The target is the bacterial large ribosomal subunit protein bL21: MYAIVEAGGKQHKVEVGQRVLVERIWPEAEAGTQVTFDRVLLVRTDQAVRLGNPTVAGATVKATVLRPLRGEKVIVFKKKRRKQYRRTKGHRQNLFEVRIDAIEA

The starting nanobody, numbered sequentially along its chain, is: QVQLQESGGGLVQAGGSLRLSCAASGRTISRYTIGWFRQAPGKEREFVTAIGFSGGSTNYADSVKGRFTISRDNAKNTAYLQMNSLKPEDTAVYYCAGSNWYSLGPNGPYDYWGQGTQVTVSS

This is the structural model for those sequences.
């Protein structure tokens, strides 16, 4: 069983027990906060697929914030030298690591 | 278990104002999302508004946006709904609801409910 949720303009495939990195879409949440994903786009069970229009009505994905992740920059630039190539990504990400506790549809 | 009790309902003329209170007991509400719902006779219960843990985040149904203001006072363990510019279609039983899941949407989940308070707006 899994769901696809939209958070921060990105889609995430989630399963119960999974740890997922998501943008901080819960402005008052901190480590230990119980949160929900309100935009559930799809729910897949062994028996059926419920596809949202655009969201699955009444569906909720429950999660717990484990820890904040912040200040990390992912900078994408390429340095090209005769014998060496290095790629580094940099982009500011204010994220949470969350544990998926339940998919309710 | 948190227990919720609404007060402040009554009869008011169209264009008037009322302030509803939602007093909590049993636990502090500082880690609860608080919402207001309403149900008019013969209709399904509908979402009105919700407020996050500290009061910094809110959500309003389109039908009340600009007229209603939710607030909370965690020190008094109470949430409020200020209703201005009331219309006859605002007539309903108003319910306070609580969730220990952070969500400002209508789906909650909202596991804790008050008994409701009647608001009647006469024309």
């Amino acid at each position: 069983m899994y769901a696809i949720v939209e958070a921060g303009g990105k889609q995430h495939k989630v399963e119960v027990g999974q740890r997922v990195l998501v943008e901080r879409i819960w402005p008052e949440a901190e480590a230990g906060t119980q949160v929900t994903f309100d935009r559930v786009l799809l729910v897949r069970t062994d028996q059926a697929v419920r596809l949202g229009n655009p969201t699955v009505a009444g569906a909720t994905v429950k999660a717990t914030v484990l820890r904040p992740l912040r200040g990390e920059k992912v900078i994408v630039f390429k340095k090209k030298r005769r014998k060496q190539y290095r790629r580094t990504k940099g982009h500011r990400q204010n994220l949470f690591e969350v544990r998926i506790d339940a998919i309710e549809a | 278990q948190v227990q919720l009790q609404e007060s402040g309902g009554g009869l008011v003329q169209a264009g008037g104002s009322l302030r509803l209170s939602c007093a909590a007991s049993g636990r502090t509400i500082s880690r609860y999302t608080i919402g207001w719902f309403r149900q008019a006779p013969g209709k399904e219960r509908e979402f009105v508004t919700a407020i996050g843990f500290s009061g910094g985040s809110t959500n309003y149904a389109d039908s009340v946006k600009g007229r209603f203001t939710i607030s909370r006072d965690n020190a008094k363990n109470t949430a409020y709904l200020q209703m201005n510019s009331l219309k006859p279609e605002d007539t309903a039983v108003y319910y306070c609801a609580g969730s220990n899941w952070y969500s400002l949407g209508p789906n909650g989940p909202y596991d804790y409910w008050g008994q409701g308070t009647q608001v009647t707006v006469s024309s």

All structures and binding effects described here are computed predictions, not measurements.

The first step models Ser103Ala+Gly108Tyr, which appears to impair binding. In the starting CDR3, Ser103 hydrogen-bonds to and rests against target Thr36, while Gly108 only grazes target Thr36 and Thr60. The variant has no reliably predicted pose, and the two effects cannot be separated. The starting design remains the current lead.

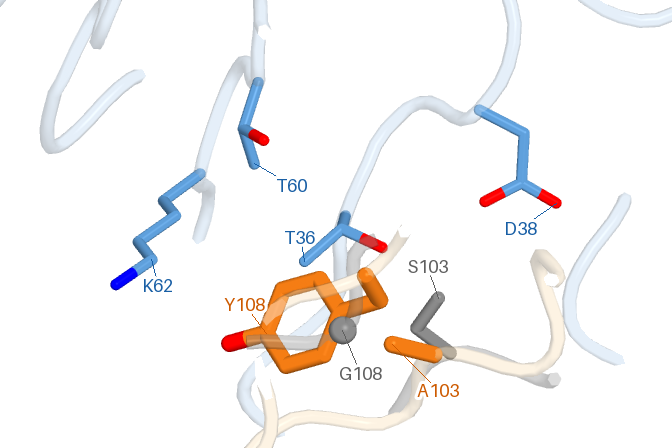
Ser103Ala+Gly108Tyr is shown near target Thr36, Asp38, Thr60 and Lys62, with old side chains gray, new ones orange and target residues blue. The close-ups each come from a single predicted structure, whose polar contacts are dashed; the description keeps to bonds found in a majority of the models.

When Ser103Val is modeled, the complex is destabilized. Valine lacks the hydroxyl that bonds to target Thr36, but without a dependable structure for the variant, the cause remains uncertain.

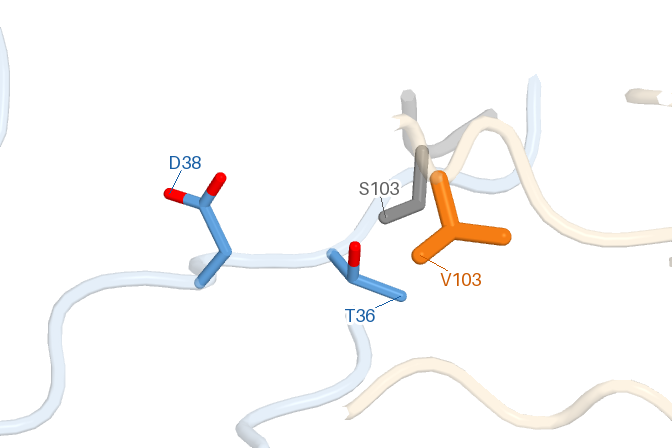
Ser103Val is shown beside target Thr36 and Asp38.

In silico, Tyr102Ile improves affinity and becomes the current lead. Both residues pair this part of the CDR3 backbone with the target strand at Gln34 and Thr36. Tyrosine lies against target Trp26, Pro27, Glu28 and Val35, whereas isoleucine keeps Trp26 and Glu28 and exchanges the others for Ala29 and Thr33. Binder Gly105 gains a backbone hydrogen bond to target Asp38, and binder Asn107 engages target Gly58 and Ala59, although CDR2 loses some contacts. The smaller, branched side chain may let CDR3 settle more fully along the target.

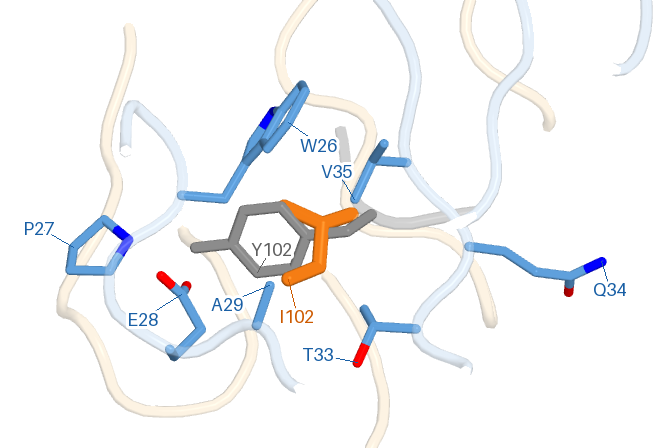
Tyr102Ile is shown among target Trp26, Pro27, Glu28, Ala29, Thr33 and Val35.

The Gly56Lys variant is predicted to bind more weakly than the current lead. At this CDR2 position, both residues merely brush target Pro27 and Glu28. Binder Ser54 even regains hydrogen bonds to target Glu28, so the contacts do not explain the decline.

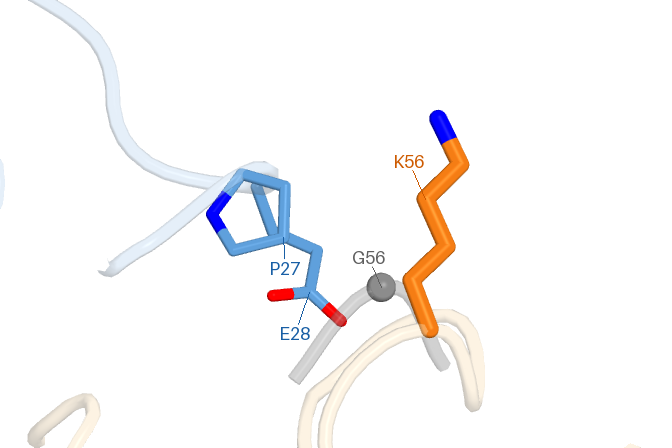
Gly56Lys is shown near target Pro27 and Glu28.

The next substitution modeled is Asn107Asp, and it appears to impair binding severely. Asn107 in CDR3 touches target Gly58 and hydrogen-bonds to the Ala59 backbone. Aspartate keeps the Gly58 contact but bonds instead to target Gly58 and Thr60. Its charged side chain cannot donate a hydrogen bond as the amide can, which may account for the loss.

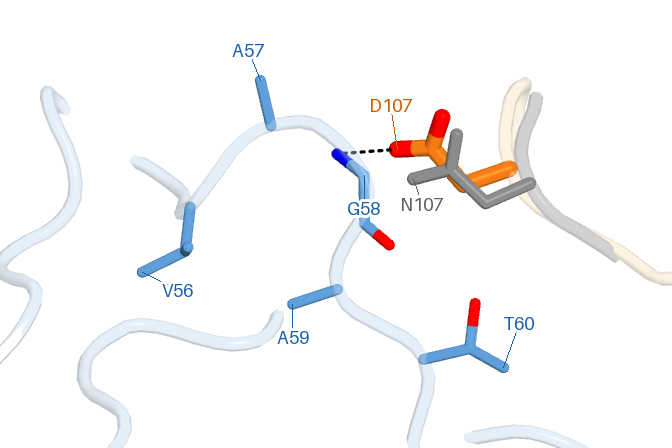
Asn107Asp is shown against target residues Val56 through Thr60.

When Phe53Thr is modeled, the complex is strongly destabilized. Phe53 in CDR2 makes a backbone hydrogen bond to target Glu28, and the threonine variant cannot be placed with confidence. The aromatic ring may help hold the loop in position for that bond.

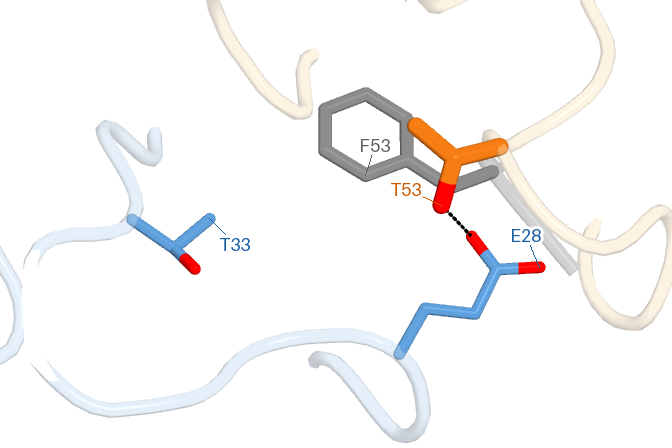
Phe53Thr is shown with target Glu28 and Thr33.

Computed affinity improves with Ser54Arg+Trp101Tyr, and both substitutions join Ile102 in the current lead. In CDR3, Tyr101 retains tryptophan's packing against target Gln34, Val35 and Lys62, and adds contact with Thr36 and a hydrogen bond to Gln34. In CDR2, Arg54 has only marginal contact with target Glu28, as serine does. The contacts suggest that a smaller ring with a polar tip suits this partly polar surface, but neither substitution is tested alone.

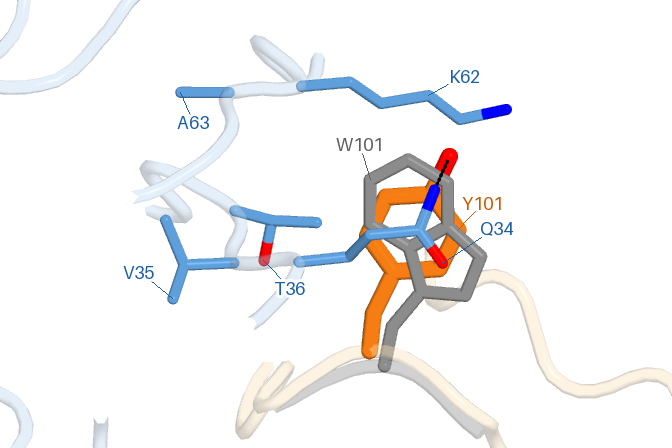
Trp101Tyr is shown over target Gln34, Val35, Thr36 and Lys62.

The Gly56Leu+Gly105Pro variant is expected to bind far more weakly than the current lead. Leu56 gains packing and a backbone hydrogen bond with target Glu28, but Pro105 loses glycine's backbone bond to target Asp38. Binder Ser103 also releases target Thr36, and binder Asn107 no longer packs against target Gly58. Proline, which is rigid and has no amide hydrogen, may distort CDR3, though the leucine could also contribute.

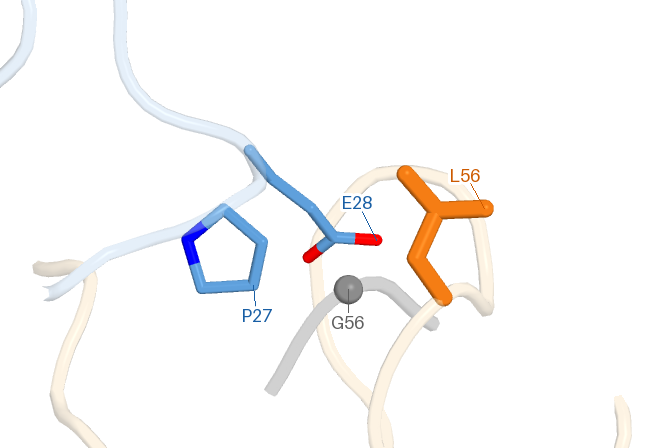
Gly56Leu is shown next to target Pro27 and Glu28.

Modeling Phe53Tyr+Pro109Lys suggests that it greatly impairs binding. In the current lead, Phe53 rests on target Glu28 and Thr33, and Pro109 in CDR3 rests on target Lys62. The pair adds a hydroxyl at the first site and a potentially repulsive positive charge at the second. No trustworthy pose emerges to show which matters more.

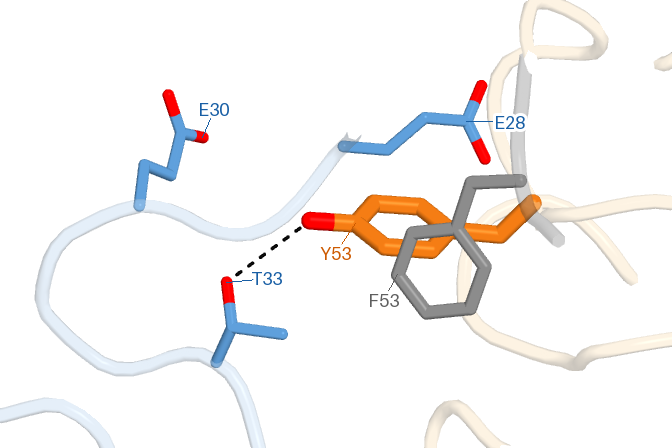
Phe53Tyr is shown with target Glu28, Glu30 and Thr33.

When Gly52Arg is modeled, the complex is markedly destabilized. Glycine at this CDR2 position scarcely reaches the target, while arginine forms a salt bridge with target Glu28 and a hydrogen bond to the Ile25 backbone. CDR3 gains some contacts too. However, the backbone bonds from binder Phe53 to target Glu28 and from binder Gly105 to target Asp38 disappear, suggesting that accommodating the long side chain disturbs both loops.

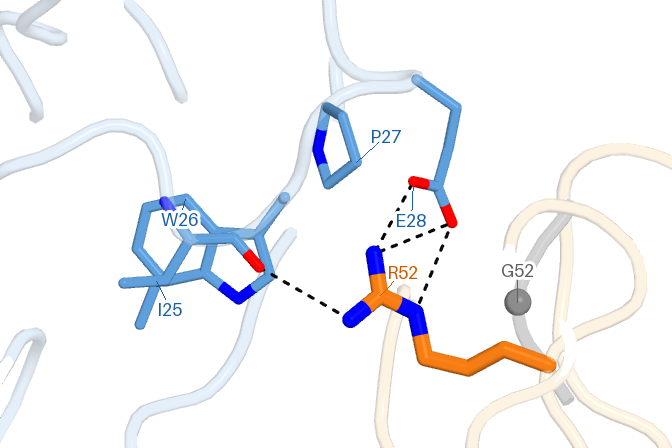
Gly52Arg is shown beside target Ile25, Trp26, Pro27 and Glu28.

In silico, the affinity of Tyr101Asn falls far below that of the current lead. Tyrosine spans target Gln34, Val35, Thr36 and Lys62. Asparagine can still form hydrogen bonds but is probably too small to cover that surface, and its variant has no well-defined binding mode.

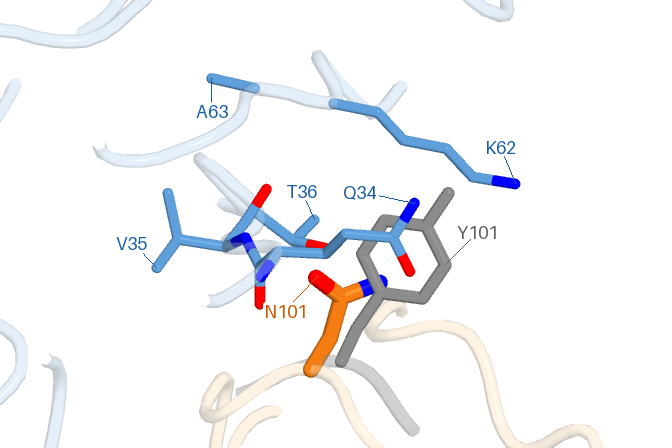
Tyr101Asn is shown over target Gln34, Val35, Thr36 and Lys62.

The Asn107Thr variant is predicted to bind much more weakly than the current lead. Threonine lies against target Gly58 and Thr60 but lacks asparagine's hydrogen bond to the Ala59 backbone. Aspartate loses the same bond, which supports a specific role for the amide.

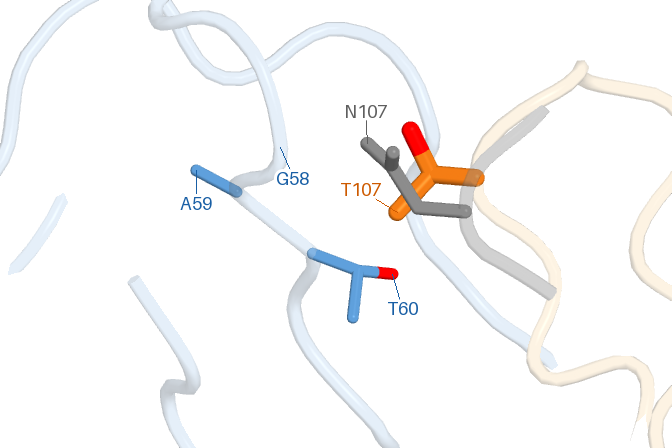
Asn107Thr is shown against target Gly58, Ala59 and Thr60.

The next step models Tyr101Trp+Ile102Tyr, restoring two starting residues, and it appears to impair binding substantially. Trp101 covers the same target residues as tyrosine but loses the hydrogen bond to Gln34. Tyr102 exchanges target Ala29 and Thr33 for Pro27 and Val35 and bonds to Glu28, while binder Leu104 loses its backbone bond to target Asp38. Binder Arg54 is still present, so it does not sustain the lead's advantage by itself.

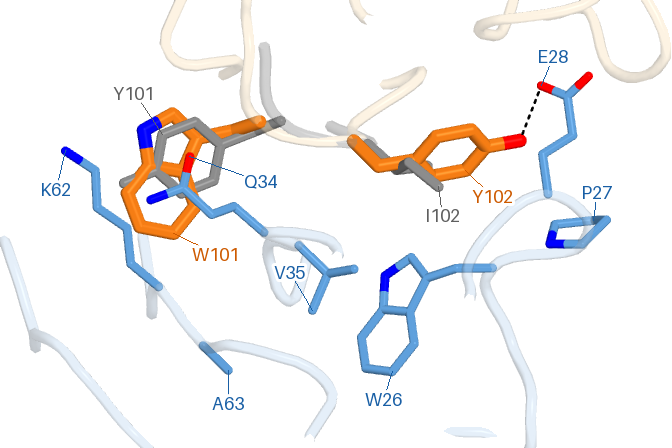
Tyr101Trp+Ile102Tyr is shown among target Trp26, Pro27, Glu28, Gln34, Val35 and Lys62.

When Tyr101Gly+Pro109Phe is modeled, the complex is greatly destabilized. Both original residues touch target Lys62. Glycine removes the ring at 101, and phenylalanine replaces a compact, rigid residue with a bulky one. Either could be responsible, and the variant's placement is too uncertain to interpret.

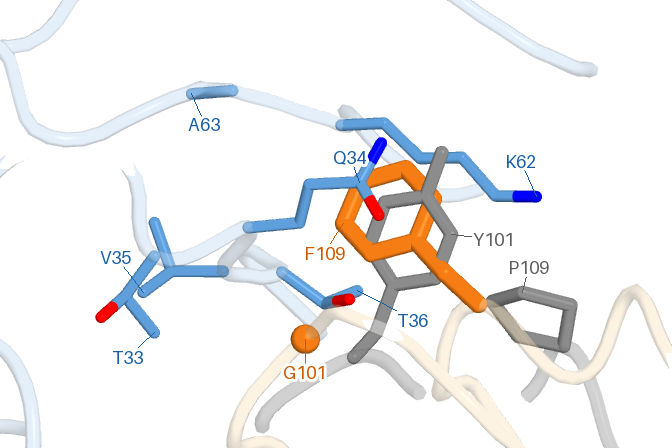
Tyr101Gly+Pro109Phe is shown near target Gln34, Val35, Thr36 and Lys62.

Computed affinity rises sharply when Ser103Val is applied to the current lead, and the substitution is carried forward. Valine keeps serine's packing against target Thr36 without its hydrogen bond. Binder Ser57 gains a backbone bond to target Glu28 and binder Ile102 reaches target Val35, while binder Gly105 loses its bond to target Asp38. Valine favors extended backbones and may reinforce the adjacent strand pairing. The same substitution is unfavorable in the starting design, so its benefit appears to depend on one or more of the changes at 54, 101 and 102.

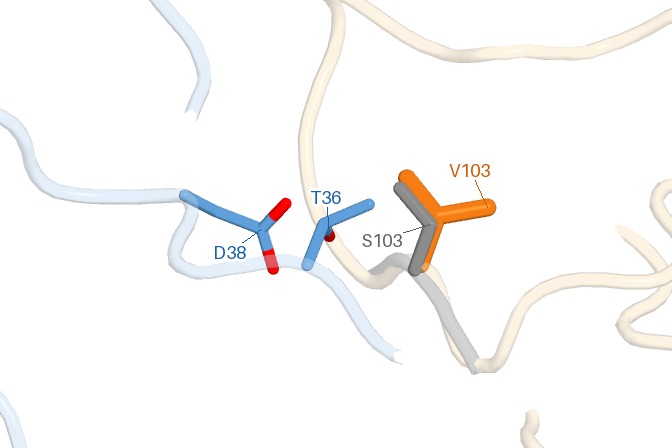
Ser103Val is shown with target Thr36 and Asp38.

The Phe53Ala variant is predicted to bind far more weakly than the current lead. Alanine gives up the packing against target Glu28 and Thr33 and the backbone bond to Glu28. Binder Arg54 and Ser57 each lose a hydrogen bond to that glutamate as well, consistent with the ring organizing CDR2.

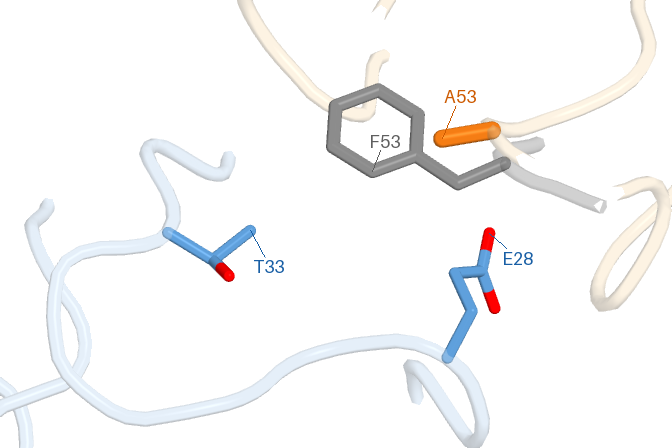
Phe53Ala is shown beside target Glu28 and Thr33.

The best design overall is Ser54Arg+Trp101Tyr+Tyr102Ile+Ser103Val, which has a confidently modeled interface and is predicted to bind far better than the start: QVQLQESGGGLVQAGGSLRLSCAASGRTISRYTIGWFRQAPGKEREFVTAIGFRGGSTNYADSVKGRFTISRDNAKNTAYLQMNSLKPEDTAVYYCAGSNYIVLGPNGPYDYWGQGTQVTVSS

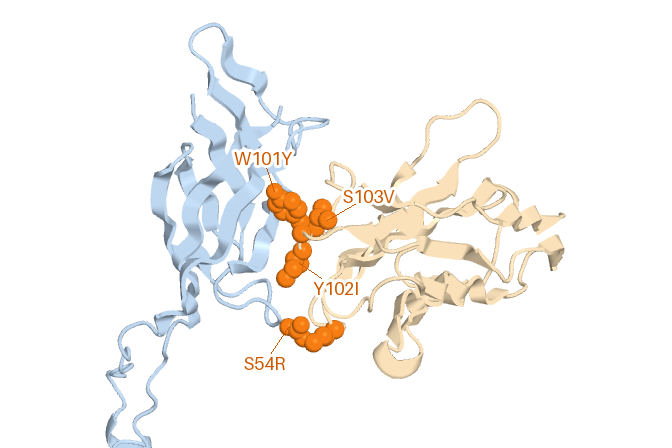
The final complex is shown with the target pale blue, the binder pale orange and the side chains that differ from the start as orange spheres.

The predictions favor a binder whose CDR3 backbone pairs with the target strand at Gln34 and Thr36. Along that loop, they prefer a hydrogen-bonding aromatic residue, tyrosine, at 101 and branched aliphatic residues at 102 and 103, with Val103 helping only in the already substituted background. Binder Leu104 supplies a backbone bond to target Asp38, the amide of binder Asn107 bonds to the target Ala59 backbone, and binder Pro109 rests on target Lys62. At the neighboring target loop, Glu28 is held by binder Phe53, Arg54 and Ser57, and Glu30 forms a salt bridge with binder Arg31.

The models disfavor small residues at binder positions 53 and 101, aspartate or threonine at 107, and long basic side chains in place of Gly52 or Gly56, despite the acidic target residue nearby. Replacements of binder Gly105, Gly108 and Pro109 also fare poorly, though they are tested only in pairs. Overall, preserving the fit of both loops appears to matter more than adding an individual salt bridge or hydrogen bond.